# Substitutions in a minibinder against a bacterial ParB/Sulfiredoxin domain-containing protein

Target, a ParB/Sulfiredoxin domain-containing protein: MNTKSEKKRKFKFNKKFKPTPIDDGDEIYPNGIFKFNITKLTAHILSNANIFPLEQIDVKDLNVVSTDHLDKTTIKKADISKPIILAEISPGRFNIIDGNHRLEKAHRDGVEKIPAYRVMAEQHLAFLTSEKAYKTYIEYWNSKIDEMD

Starting binder, 94 residues: RRRRERDRRKRKALRVLAELIRELAQRVKELVEEFGISEEDLKKLVKRVRSSLKILLRYIEDDGDDEFDEDALRSFAREILSEIRDFFKEAAEQ

The target site combines a helical face, running from Glu131 to Glu147, with strand and loop residues including Ile33, Phe34, Lys35 and Arg93. The binder meets it with helices 2 and 3 and the loop between them. All structures and outcomes here are computational predictions, presumably reasonable but not measured. Each candidate is built on the best design so far, and substituted residues always belong to the binder.

## Arg48 to His, Asp65 to Lys

Arg48, in helix 2, rests against target Glu147 and hydrogen-bonds to its backbone; loop residue Asp65 has no steady partner. The candidate ranks far lower. His48 still hydrogen-bonds to target Glu147 and adds Lys144, while Lys65 stays free, so the contacts do not explain the drop.

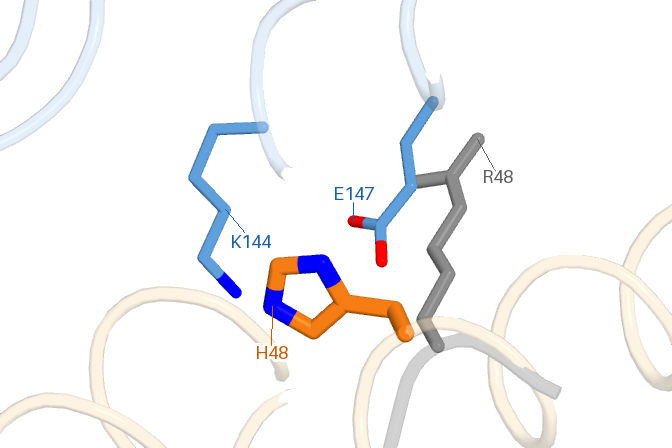
Arg48 to His, with the old side chain gray, the new one orange, and target Lys144 and Glu147 blue. Only one of the repeated predictions is pictured each time, with dashes for its possible hydrogen bonds; some don't hold up in repeat predictions, and the text doesn't count them.

## Asp66 to Gln, Ser82 to Tyr

Loop residue Asp66 hydrogen-bonds to target Ser130 and touches Lys132; Ser82, in helix 3, hydrogen-bonds to target Arg93. Predicted affinity falls. Gln66 only grazes its partners and Tyr82 lies against target Asn63, so either lost hydrogen bond could be responsible.

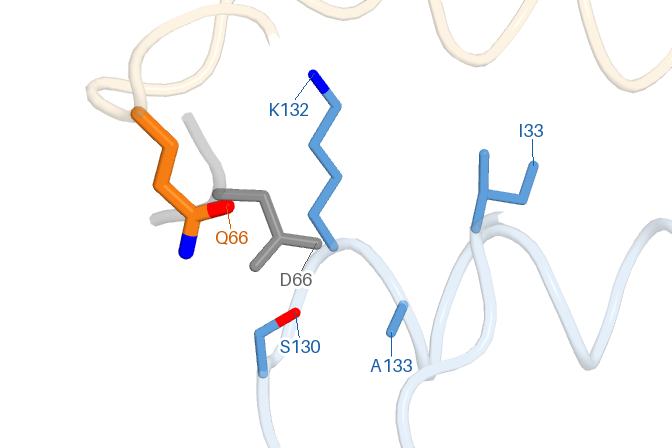
Asp66 to Gln near target Ser130 and Lys132.

## Asp65 to Asn, Glu83 to Asp

Asp65 lacks a steady contact, while Glu83, in helix 3, touches target Arg93, hydrogen-bonds to Tyr140 and forms a salt bridge with Lys144. The pair is predicted to destabilize the complex. Asp83 keeps the bridge but sits near target Glu147, which probably repels it. Asn65 meets target Lys132, and binder Asp66 loses its hydrogen bond.

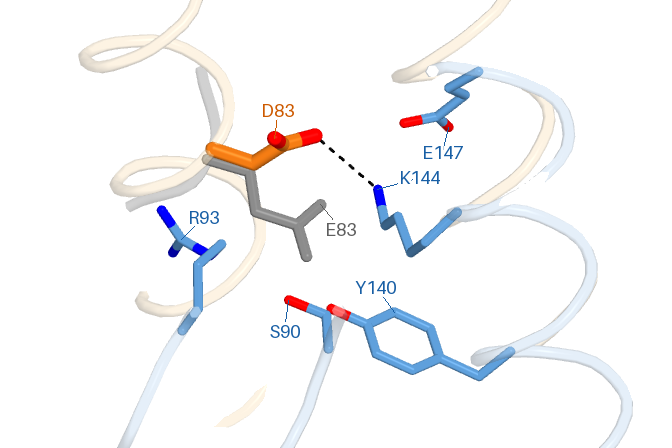
Glu83 to Asp among target Arg93, Tyr140, Lys144 and Glu147.

## Arg58 to Met, Ala72 to Ser

Arg58, in helix 2, forms a salt bridge with target Glu139; Ala72, in helix 3, touches target Ile33. The ranking is essentially unchanged, and neither substitution is kept. Met58 and binder Ile55 rest on target Glu139, and Ser72 adds a hydrogen bond to target Lys35. The bridge may be dispensable, or these gains may offset its loss.

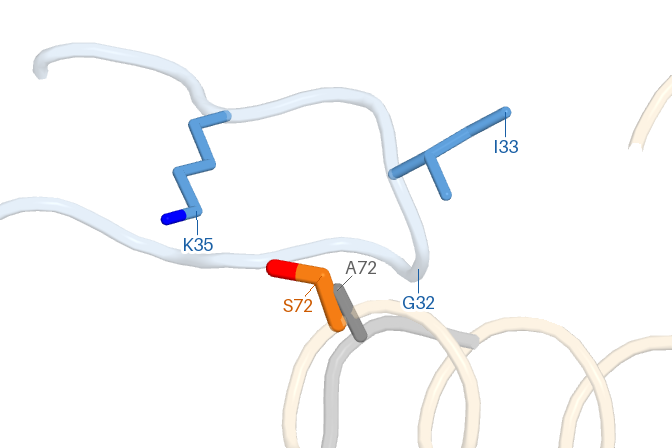
Ala72 to Ser beside target Gly32, Ile33 and Lys35.

## Arg58 to Tyr, Phe76 to Leu

Arg58 pairs with target Glu139, and Phe76, in helix 3, nestles against target Phe34 and Tyr140. Predicted affinity falls sharply, and the binder has no reliable placement. Leucine may fill that aromatic patch poorly, though Tyr58 could also contribute.

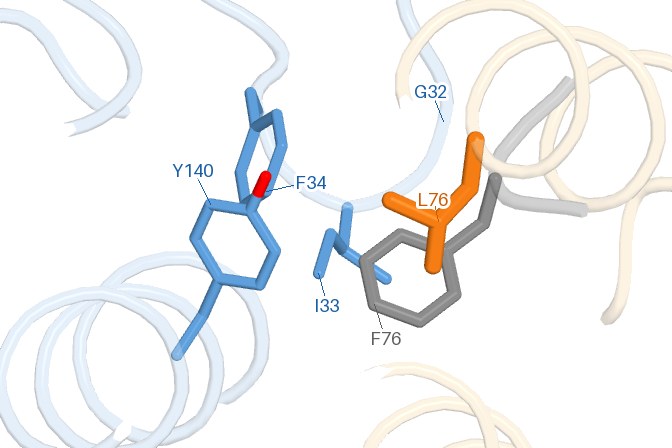
Phe76 to Leu near target Ile33, Phe34 and Tyr140.

## Ile60 to Thr, Asp86 to Glu

Ile60, in helix 2, only brushes target Lys132; Asp86, in helix 3, forms a salt bridge with target Arg93. This candidate ranks much lower. Its placement is too uncertain for contacts to explain why, but polar threonine might weaken the binder's own core.

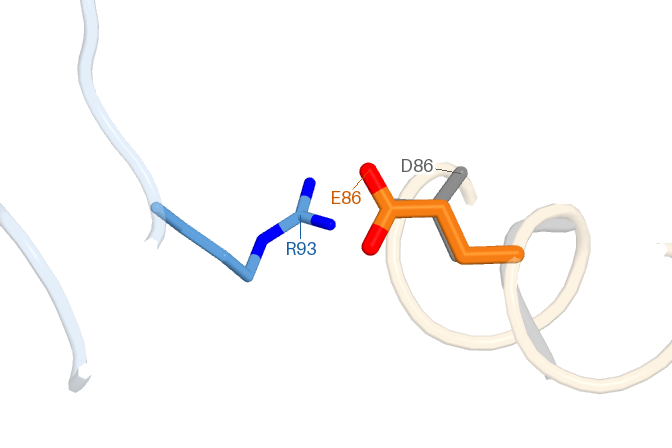
Asp86 to Glu near target Arg93, with the variant laid onto the earlier design's pose.

## Arg48 to Gln, Leu56 to Phe, Asp66 to Ala

Arg48 and Asp66 hydrogen-bond to target Glu147 and Ser130 respectively, and Leu56, in helix 2, touches target Ile33. Together the substitutions are predicted to destabilize the complex greatly. Gln48 and Phe56 keep their neighbors, but Ala66 loses steady contact. Both hydrogen bonds disappear, a plausible cause.

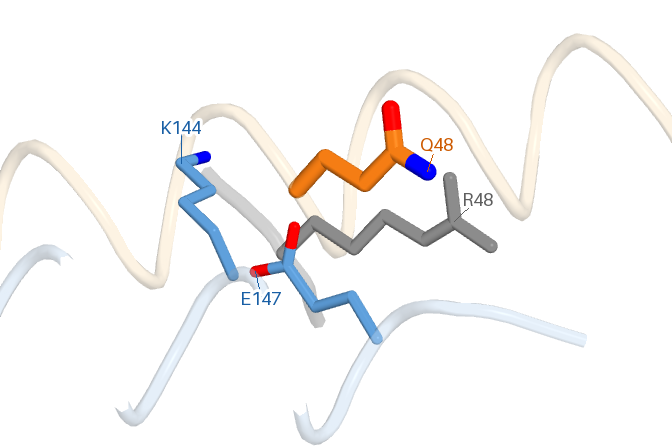
Arg48 to Gln beside target Lys144 and Glu147.

## Asp66 to Ser, Glu83 to Asp

Asp66 sits against target Ser130 and Lys132, and Glu83 against target Arg93, Tyr140 and Lys144. The result ranks lower. Ser66 scarcely reaches the target, Asp83 again approaches target Glu147, and binder Arg48 nears target Lys144. A looser loop and like-charge repulsion may both contribute.

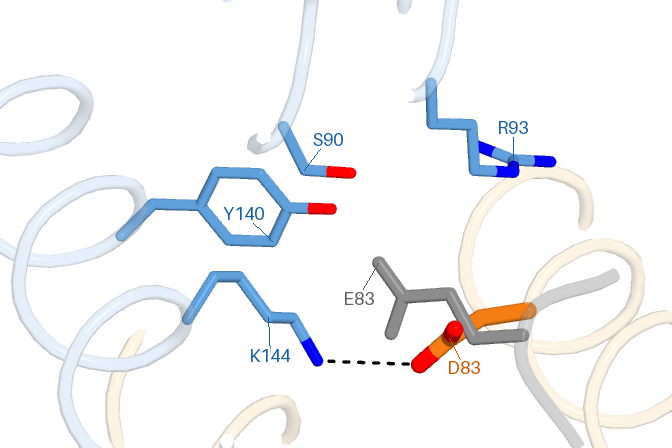
Glu83 to Asp with target Ser90, Arg93, Tyr140 and Lys144.

## Arg48 to Gly, Tyr59 to Met, Glu79 to Gln

Arg48 holds target Glu147; Tyr59, in helix 2, lies across target Ile33, Lys132 and Thr136; Glu79, in helix 3, pairs with target Arg93. Predicted affinity falls steeply, and no dependable binding arrangement emerges. Losing a ring and two charges may remove too much, but their shares cannot be separated.

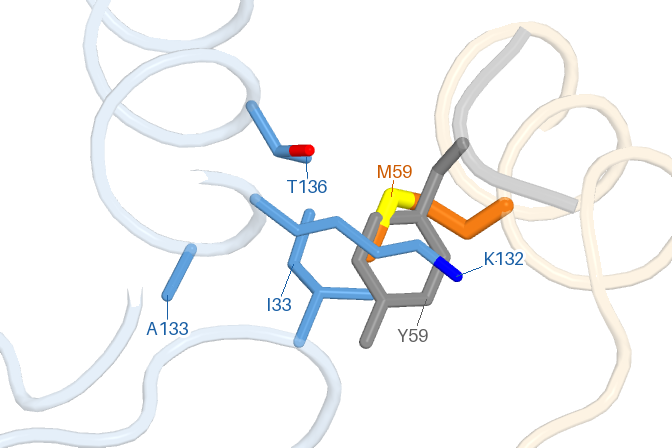
Tyr59 to Met near target Ile33, Lys132 and Thr136.

## Arg58 to Pro, Tyr59 to Phe

Arg58 bridges to target Glu139, next to where Tyr59 covers target Ile33, Lys132 and Thr136. The candidate ranks lower. Phe59 retains that packing, but the binder shifts, losing the bridge, two loop hydrogen bonds and the contact between its Phe76 and target Phe34. Proline probably distorts helix 2, although the missing hydroxyl may matter too.

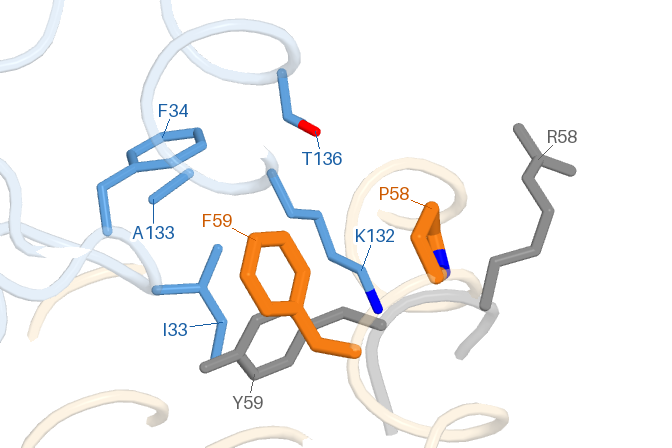
Tyr59 to Phe and Arg58 to Pro near target Ile33, Lys132 and Thr136, with the old binder laid onto the new pose.

## Asp62 to Glu, Ala72 to Gln

Loop residue Asp62 contacts target Lys132 and forms a salt bridge with Lys135; Ala72 touches target Ile33. Predicted affinity rises, and both substitutions carry forward. Glu62 keeps the bridge and now lies along target Lys135, while Gln72 hydrogen-bonds to target Lys35 and the Gly32 backbone. Binder Asp66 and Glu67 also engage target Lys35. The longer side chains plausibly reach this lysine-rich surface better.

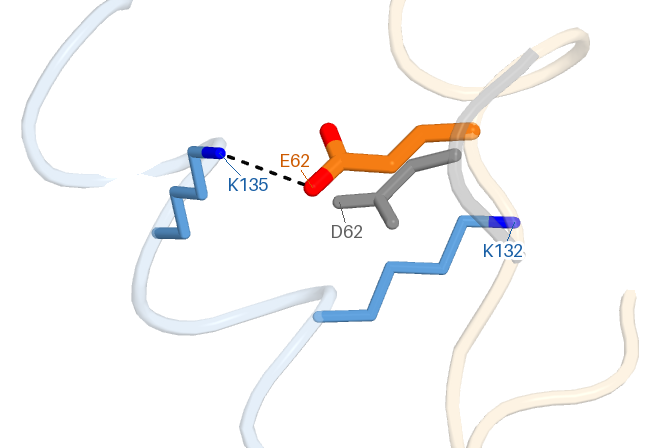
Asp62 to Glu beside target Lys132 and Lys135.

## Arg1 to Ser, Glu83 to Leu

Arg1, at the binder's tip, has no steady contact; Glu83 touches target Arg93 and makes polar bonds to Tyr140 and Lys144. The pair is predicted to stabilize the complex and is kept. Leu83 gives up both bonds but stays against target Arg93, and Ser1 remains free. Leucine may suit the arginine's hydrocarbon stem and cost less to bury than an acid, though its effect is not isolated.

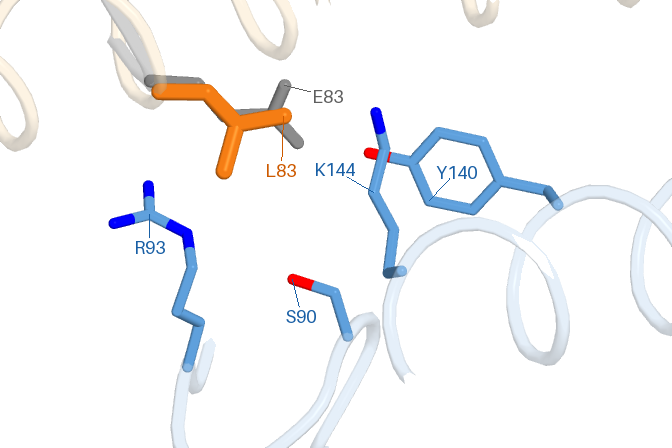
Glu83 to Leu among target Arg93, Tyr140 and Lys144.

## Ser52 to Gln, Leu73 to Asn

Ser52, in helix 2, hydrogen-bonds to target Lys144; Leu73, in helix 3, skims target Ile33. The candidate ranks far lower than the best design so far and cannot be placed with confidence. Glutamine may crowd the interface, or asparagine may disrupt packing between the binder's helices.

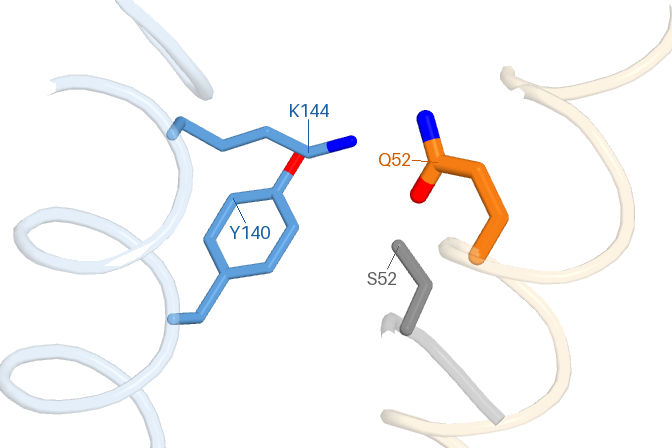
Ser52 to Gln near target Tyr140 and Lys144.

## Arg58 to Lys, Tyr59 to Thr

Arg58 pairs with target Glu139, and Tyr59 spans target Ile33, Lys132 and Thr136. A large fall in predicted affinity follows. Lys58 preserves the bridge, but Thr59 reaches only target Ile33. The binder shifts, and its loop loses contacts with target Ser130, Glu131 and Lys135. The missing ring is the likelier cause.

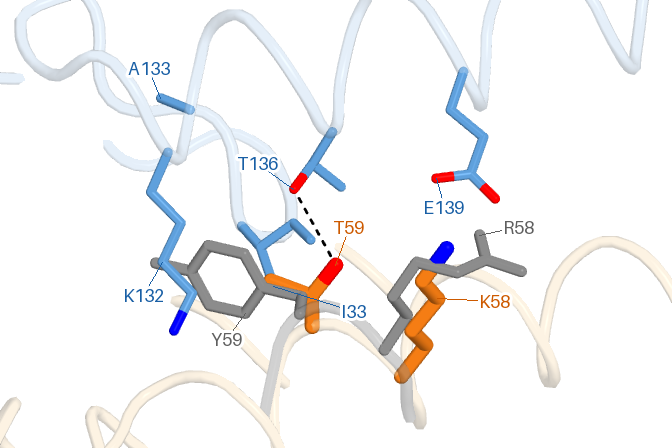
Tyr59 to Thr and Arg58 to Lys with target Ile33, Lys132, Thr136 and Glu139.

## Ile21 to Ala, Phe68 to Pro, Ser75 to Gly

Ile21, in helix 1, has no steady target contact; loop residue Phe68 grazes target Lys132; Ser75, in helix 3, hydrogen-bonds to the backbone of target Gly32. This candidate ranks higher, and all three substitutions are kept. The new residues make little or no contact, but binder Asp66 gains a backbone hydrogen bond to target Lys132. Proline might stiffen the loop favorably, though the contacts leave the gain largely unexplained.

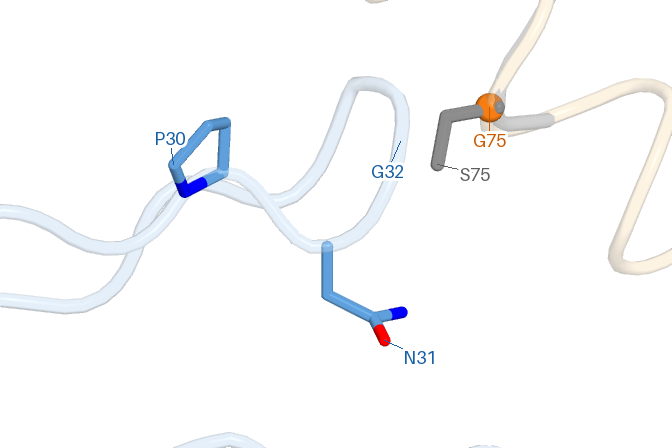
Ser75 to Gly beside target Pro30, Asn31 and Gly32.

## The final design

Best design overall: SRRRERDRRKRKALRVLAELARELAQRVKELVEEFGISEEDLKKLVKRVRSSLKILLRYIEEDGDDEPDEDQLRGFAREILSLIRDFFKEAAEQ

It carries Arg1 to Ser, Ile21 to Ala, Asp62 to Glu, Phe68 to Pro, Ala72 to Gln, Ser75 to Gly and Glu83 to Leu. It ranks far higher than the start, with a confidently predicted interface.

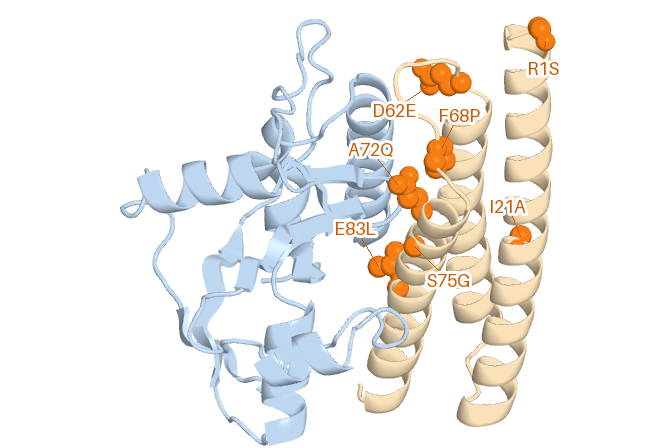
The final complex, with the target pale blue, the binder pale orange and the substituted side chains as orange spheres.

## What this target wants

Every candidate combines substitutions, so preferences at single positions are inferences. The predictions favor an aromatic center, with binder Tyr59 across target Ile33, Lys132 and Thr136, and binder Phe76 against target Ile33, Phe34 and Tyr140. Beside it they favor an acidic binder loop, with Glu62 and Asp66 pairing with target Lys135 and Lys35 respectively.

Elsewhere on the binder, they favor Arg48 reaching the backbone of target Glu147, small polar Ser52 at target Lys144, Gln72 beside target Lys35, and nonpolar Leu83 and acidic Asp86 at target Arg93. Binder position 58 appears to tolerate methionine.

The binder changes to avoid, by these predictions, are removing either central ring, replacing Arg48 or Asp66, and placing aspartate at 83 near target Glu147. Proline within helix 2 and polar replacements for binder Ile60 or Leu73 also look unfavorable.